# Fitting a minibinder to a Strongyloidea GSKIP domain-containing protein

A site built largely from loops, with charged side chains beside exposed hydrophobic ones, poses an awkward chemical problem. A binder has to cover the greasy surface while offering partners to the polar groups it takes out of water. That was the task for a 68-residue minibinder against a GSKIP domain-containing protein from Strongyloidea. All structures and binding effects here came from computation, not measurement.

Target sequence: MRSQLEEEAVEAVREFSYAVQSLCISEMLPRTNELLFLNLTTLEGKSYCIELTAKGWRIASNRADCMNGDFRQLHVHTQYFESLNQLLDSISPSYRQRFGEKLNEKLSNLGK

Starting binder: NSSKELSEEEIARARIDSIGEKYEENKDDLTDENKKALVDMIKEQYGEDYIKEFGLKKHPALQELLNQ

Predicted starting complex, target first:
């Protein structure tokens, strides 16, 4: 039985697969009903560990399976995004391009 | 290889250990502003009482920082 948080993470993995190299729930880091981590590799090939809690999506670090980023850059690692879309918009120009192409495709289909 | 069945205490310990180990490795490169931000983050994420509950004797540098 999955928690609501796990269901949200699984749906995000499915929803955003078109616009990342990989996104998966971490098997190495702690997981509870209130906390989980995902490992993200963007289309640019950049790695991130993402925390998901009720507060939202946080860039935990710039390495897979690493809960804490550089303490000299805590402003990056303490921000919570309301959605994974907002997080990806902030770090991945290729995601922004791929999202725009998908939106244009849908708008073209509506004009038929 | 699953961490799915860890208790709340074990998870809190793992998060504190991660912070303590990273702080010990990097503390000489941190400014006072970096250290203050780290203290603020720990208090926001874990509350002021977690030091007593989880014990930081394994991480004396972090304990010293949090007691300032």
């Amino acid at each position: 039985m999955r928690s609501q948080l796990e269901e949200e993470a699984v749906e995000a993995v499915r929803e955003f697969s078109y616009a990342v190299q990989s996104l998966c729930i971490s098997e190495m880091l702690p997981r509870t009903n209130e906390l989980l981590f995902l490992n993200l590799t963007t289309l640019e090939g950049k790695s991130y560990c993402i925390e998901l809690t009720a507060k939202g999506w946080r860039i935990a670090s710039n390495r897979a399976d690493c809960m804490n980023g550089d303490f000299r850059q805590l402003h990056v690692h303490t921000q919570y995004f309301e959605s994974l879309n907002q997080l990806l918009d902030s770090i991945s120009p290729s995601y922004r391009q791929r999202f725009g192409e998908k939106l244009n495709e849908k708008l073209s289909n509506l004009g038929k | 290889n699953s961490s799915k069945e860890l208790s709340e205490e074990e998870i809190a310990r793992a998060r504190i250990d991660s912070i303590g180990e990273k702080y010990e490795e990097n503390k000489d490169d941190l400014t006072d502003e970096n250290k203050k931000a780290l203290v603020d983050m720990i208090k926001e994420q874990y509350g002021e009482d977690y030091i007593k509950e989880f014990g930081l004797k394994k991480h004396p540098a972090l304990q010293e920082l949090l007691n300032q």

Each candidate was made from, and compared with, the best binder so far, called the reference. The starting binder, which could not be placed reliably on the target, served as the first reference.

## 1. Lys4 to Ser

With Lys4 to Ser, predicted association was on par with the reference. Neither version of this binder loop gave a dependable pose, and Lys4 stayed.

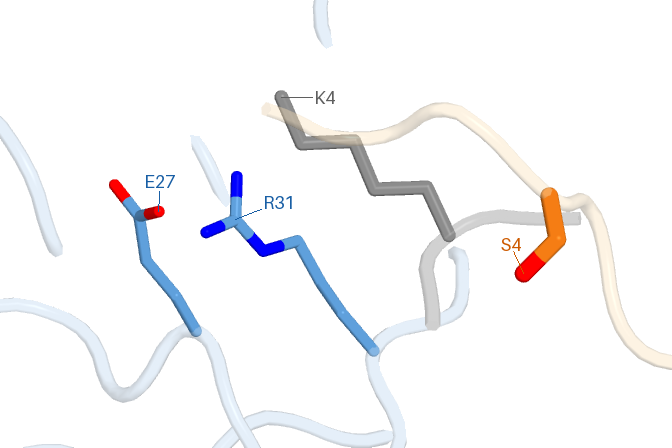
Lys4 to Ser, with the old side chain gray, the new one orange, and target Glu27 and Arg31 blue. The close-ups each come from a single predicted structure, whose polar contacts are dashed; only those that persist from model to model count as bonds in the text.

## 2. Gln45 to Asp

Taking on Gln45 to Asp brought no real change in predicted binding. With this acid in its second helix the binder still had no settled placement, and the substitution was dropped.

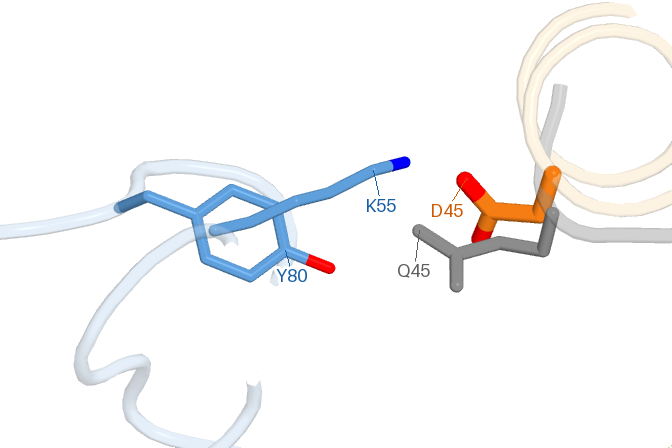
Gln45 to Asp, shown with target Lys55 and Tyr80.

## 3. Asn26 to Gln

Consider Asn26 to Gln: it helped predicted binding greatly and became the reference. The complex now had a credible pose, in which Gln26, on the binder's first helix, lay against target Asp70 and hydrogen-bonded to it and to the backbone of target Phe71. Glutamine carries the same amide as asparagine one methylene farther out, so the gain probably came from reach.

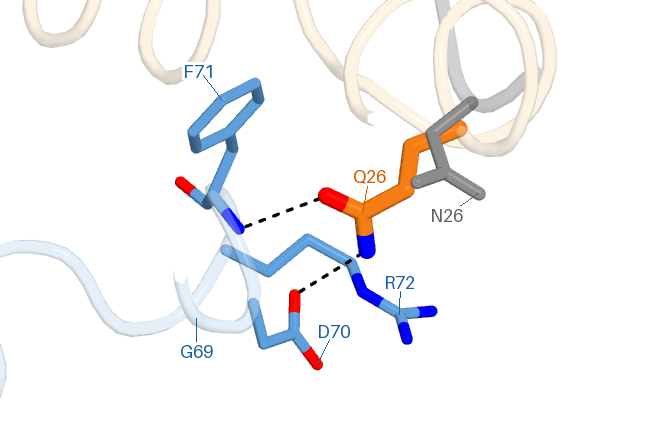
Asn26 to Gln, with target Gly69, Asp70, Phe71 and Arg72.

## 4. Asn34 to Asp and Leu38 to Ile

For the binder carrying Asn34 to Asp and Leu38 to Ile, modelled association was disfavored, and neither was kept. In the binder's second helix, Asn34 had rested against target Arg72, whereas aspartate only grazed it and target Phe71. Binder Leu38 had covered target Phe71 and Leu74, while isoleucine kept only Phe71. Poorer packing was a likely cause, though the two substitutions could not be judged separately.

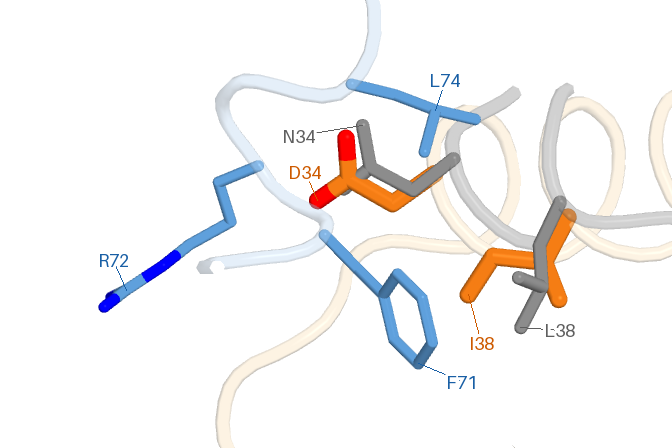
Asn34 to Asp and Leu38 to Ile, with target Phe71, Arg72 and Leu74.

## 5. Gln26 to Ile

Changing Gln26 to Ile resulted in a large loss of predicted binding, so glutamine stayed. An isoleucine side chain cannot hydrogen-bond to target Asp70 or the Phe71 backbone, and the pose became uncertain again. Together with the asparagine result, this suggested that the position needed both length and a polar tip.

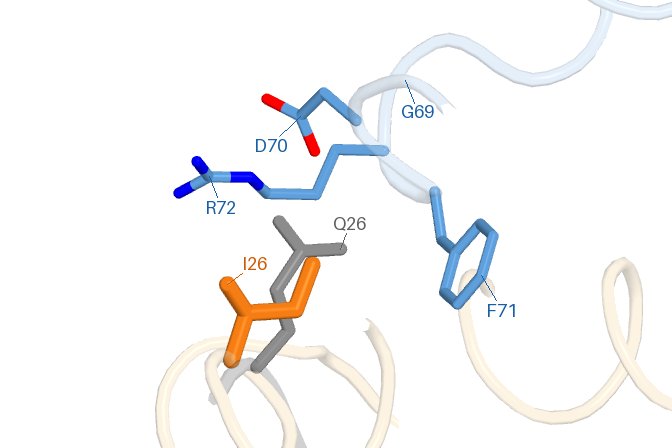
Gln26 to Ile, with target residues Gly69 through Arg72.

## 6. Asp29 to Gln

Next came Asp29 to Gln, which left computed binding about the same. Aspartate, in the binder's first helix, had only brushed target Arg72, and glutamine hydrogen-bonded to it. The new bond may merely have offset the lost charge attraction. Asp29 was retained.

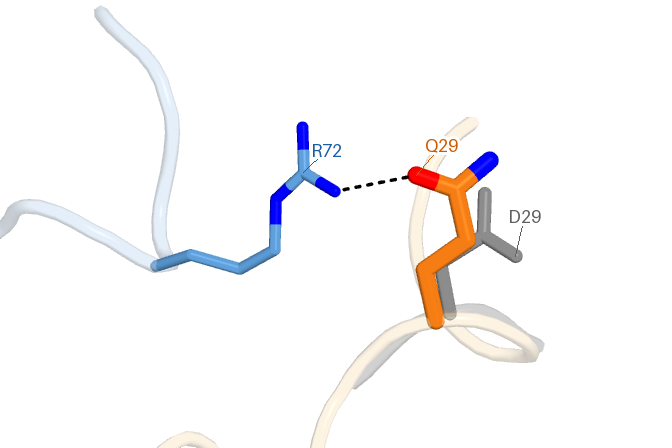
Asp29 to Gln, with target Arg72.

## 7. Glu5 to Tyr and Ile11 to Val

With Glu5 to Tyr and Ile11 to Val, predicted association was favored over the reference, and both were carried forward. In the binder's N-terminal loop, Glu5 had scarcely reached target Asn33. Tyrosine hydrogen-bonded to target Glu6 and lay against target Glu6, Arg31, Thr32 and Asn33, while binder Leu6 gained a backbone-to-backbone hydrogen bond with target Arg31.

In the binder's first helix, Ile11 had packed against target Pro30 and Thr32, whereas valine lightly touched those and target Leu35. Tyrosine's ring and hydroxyl looked well suited to this polar patch, but neither substitution was tested alone, so the gain belonged to the pair.

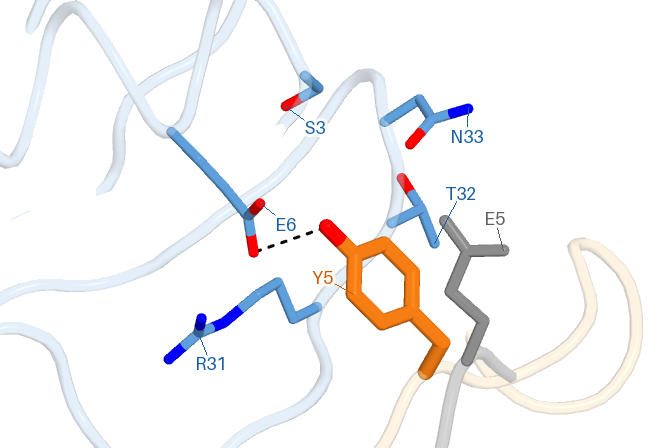
Glu5 to Tyr, with target Ser3, Glu6, Arg31, Thr32 and Asn33.

## 8. Tyr46 to Ile

Taking on Tyr46 to Ile improved predicted binding and gave a new reference. Neither residue at this second-helix position kept contact with the target. Elsewhere, binder Lys22 gained packing against target Asn68 and Gly69, and binder Ala37 against target Leu74, while binder Arg15 lost its packing with target Leu35. The effect was presumably indirect, perhaps through how the binder's helices sat together.

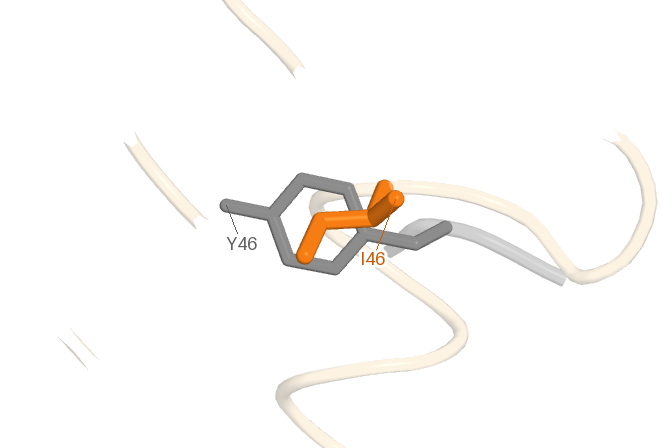
Tyr46 to Ile, with no target residue near enough to draw.

## 9. Ser3 to Asn

Take Ser3 to Asn: it made little difference to modelled binding and was not kept. Serine in this binder loop had hydrogen-bonded to target Arg31, whereas asparagine found no lasting partner. That bond apparently contributed little.

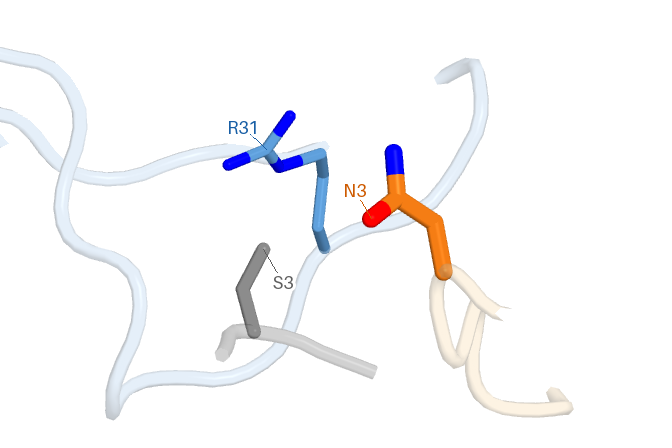
Ser3 to Asn, with target Arg31 and the old binder superposed on the new pose.

## 10. Tyr23 to Ile

For the candidate carrying Tyr23 to Ile, predicted association was disfavored, so tyrosine stayed. Isoleucine, in the binder's first helix, packed against target Phe71, which tyrosine had only skimmed. However, binder Lys22, Gln26 and Leu30 lost their packing against target Asn68, Asp70 and Arg72, respectively. The local gain seemed to cost the broader fit along the target loop.

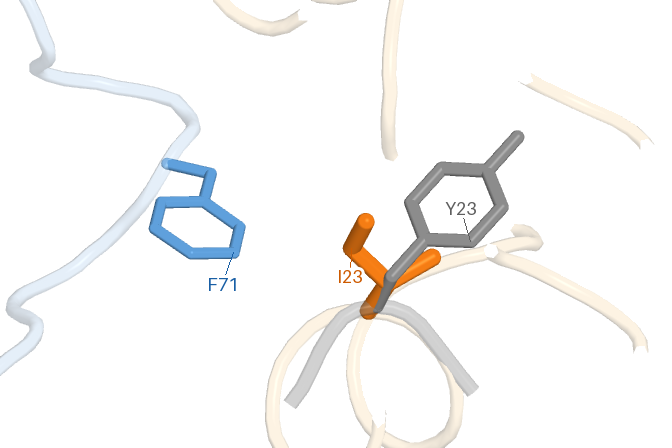
Tyr23 to Ile, with target Phe71.

## 11. Asn1 to Ser

Changing Asn1 to Ser produced no appreciable shift in predicted binding. Neither residue engaged the target steadily from the tip of the binder chain, and the reference stood.

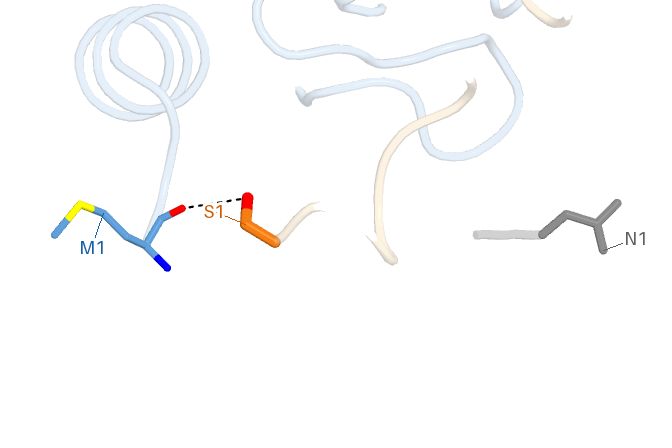
Asn1 to Ser, with target Met1 and the old binder overlaid on the new pose.

## 12. Asn1 to Arg and Arg15 to Thr

Consider Asn1 to Arg with Arg15 to Thr: the pair hurt predicted binding and was set aside. Binder position 1 still had no steady partner. Arg15, in the binder's first helix, had formed a salt bridge with target Glu51, despite the like charge of target Arg58 nearby. Threonine merely brushed target Met67 and Asn68. Losing the bridge was a plausible explanation, although no candidate isolated it.

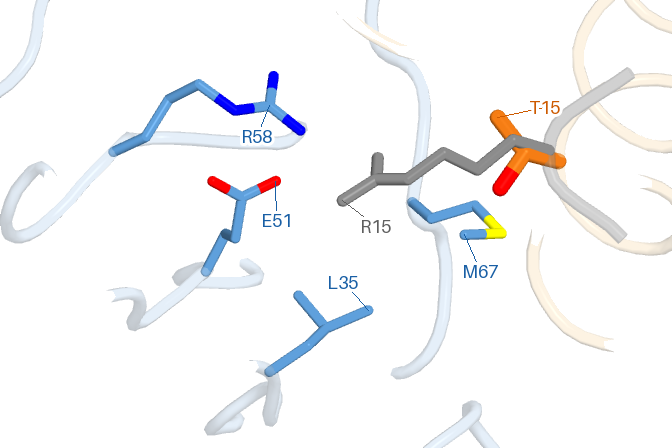
Arg15 to Thr, with target Leu35, Glu51, Arg58 and Met67.

## 13. Leu6 to Arg

With Leu6 to Arg, computed association roughly matched the reference, which was retained. Arginine preserved this binder loop's packing against target Pro30 and its main-chain hydrogen bond with target Arg31, probably because its aliphatic stem could stand in for leucine. Binder Ala37 lost its packing with target Leu74 at no evident cost.

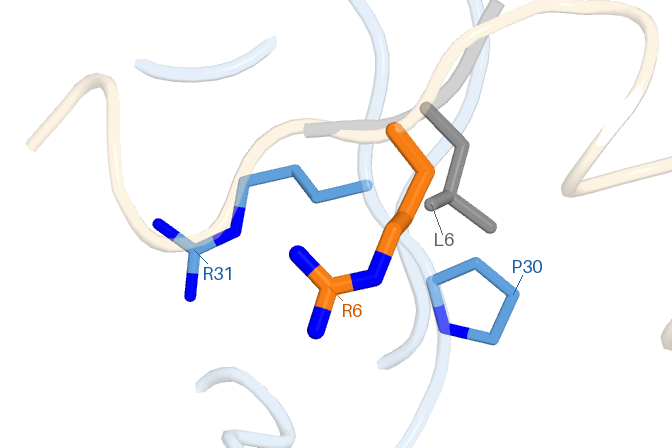
Leu6 to Arg, with target Pro30 and Arg31.

## 14. Ser3 to Glu and Lys4 to Glu

Taking on Ser3 to Glu and Lys4 to Glu left predicted binding essentially unchanged, and neither was adopted. Binder position 3 lost its hydrogen bond to target Arg31. Binder Lys4 had grazed target Pro30 and Arg31, and its replacement grazed only Arg31. Neither acid formed a salt bridge with that arginine.

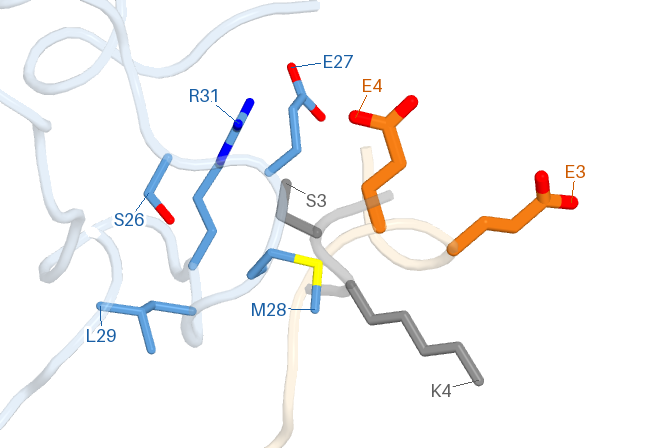
Ser3 to Glu and Lys4 to Glu, with target Ser26 through Leu29 and Arg31.

## 15. Glu44 to Asp

As for Glu44 to Asp, it hardly altered modelled binding, and glutamate stayed. Both acids reached from the binder's second helix to form a salt bridge with target Lys55. Aspartate added a backbone hydrogen bond to that lysine without evident benefit.

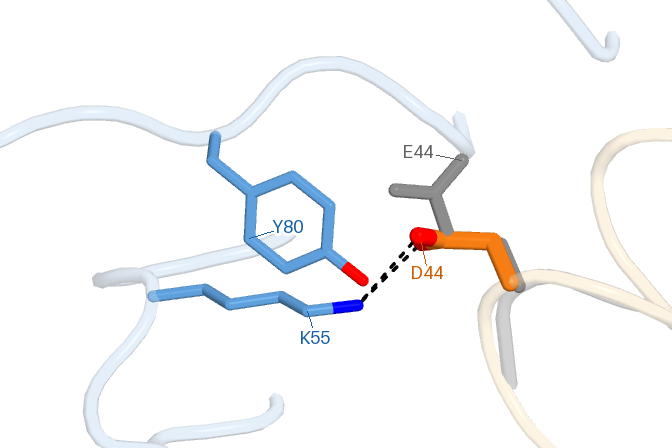
Glu44 to Asp, with target Lys55 and Tyr80.

## 16. Ser18 to Asp

For the binder carrying Ser18 to Asp, predicted association was on par with the reference, so serine remained. Aspartate kept this first-helix position's hydrogen bond to target Asn68 and added packing against target Met67. Binder Gln26 gave up its bond and packing with target Asp70, but bonded to the backbone of target Gly69 and leaned on target Phe71, apparently an even trade.

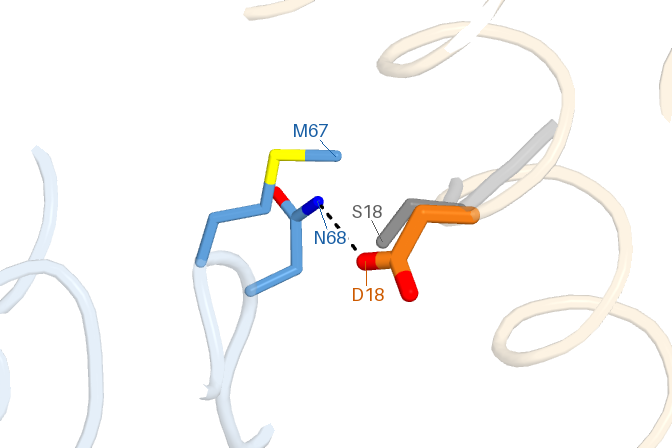
Ser18 to Asp, with target Met67 and Asn68.

## 17. Ser18 to Tyr

Changing Ser18 to Tyr caused a large loss of predicted binding and was not kept. The ring lay against target Cys66, Met67 and Asn68, but the hydrogen bond to Asn68 disappeared. Binder Gln26 again lost its hold on target Asp70, this time without new partners. The bulky ring may have kept the target loop from seating properly.

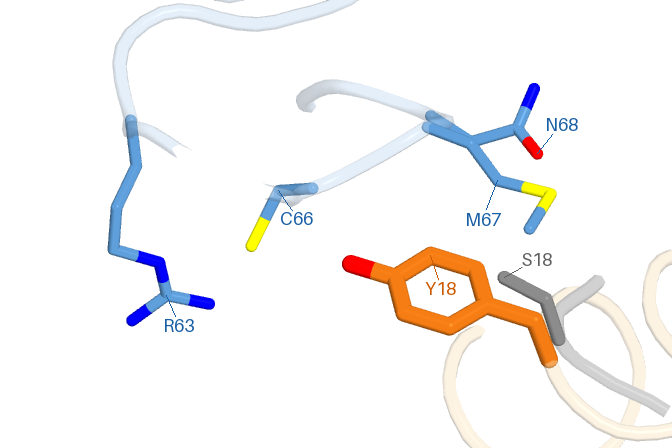
Ser18 to Tyr, with target Arg63, Cys66, Met67 and Asn68.

## What this target wants from a binder

The best design was candidate 8, carrying Glu5 to Tyr, Ile11 to Val, Asn26 to Gln and Tyr46 to Ile. It had a confidently modelled interface and was predicted to bind far better than the start.

Final binder: NSSKYLSEEEVARARIDSIGEKYEEQKDDLTDENKKALVDMIKEQIGEDYIKEFGLKKHPALQELLNQ

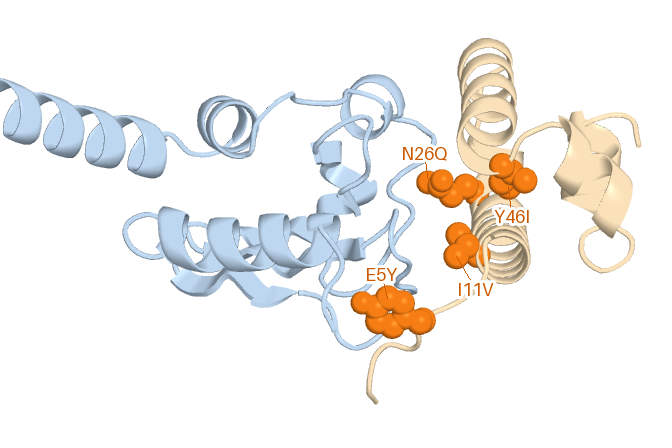
The final complex, with the target pale blue, the binder pale orange, and side chains differing from the start as orange spheres.

Above all, the predictions favored a close polar fit to the target loop from Asn68 to Arg72: glutamine's long amide at binder position 26 and a small hydrogen-bonding residue, serine or aspartate, at 18. Around these, binder Ile19, Lys22, Leu30 and Leu38 covered target Phe71, while binder Asn34, Ala37 and Met41 met target Arg72, Leu74 and Thr78, respectively.

The favored binder also had Tyr5 together with Val11, isoleucine rather than tyrosine at 46, Arg15 facing target Glu51, and an acid of either length at 44 facing target Lys55. Binder positions 1, 3, 4 and 6 tolerated the single substitutions tried. The predictions argued against asparagine or isoleucine at 26, tyrosine at 18 and isoleucine at 23, and against the pairs Asp34 with Ile38 and Arg1 with Thr15.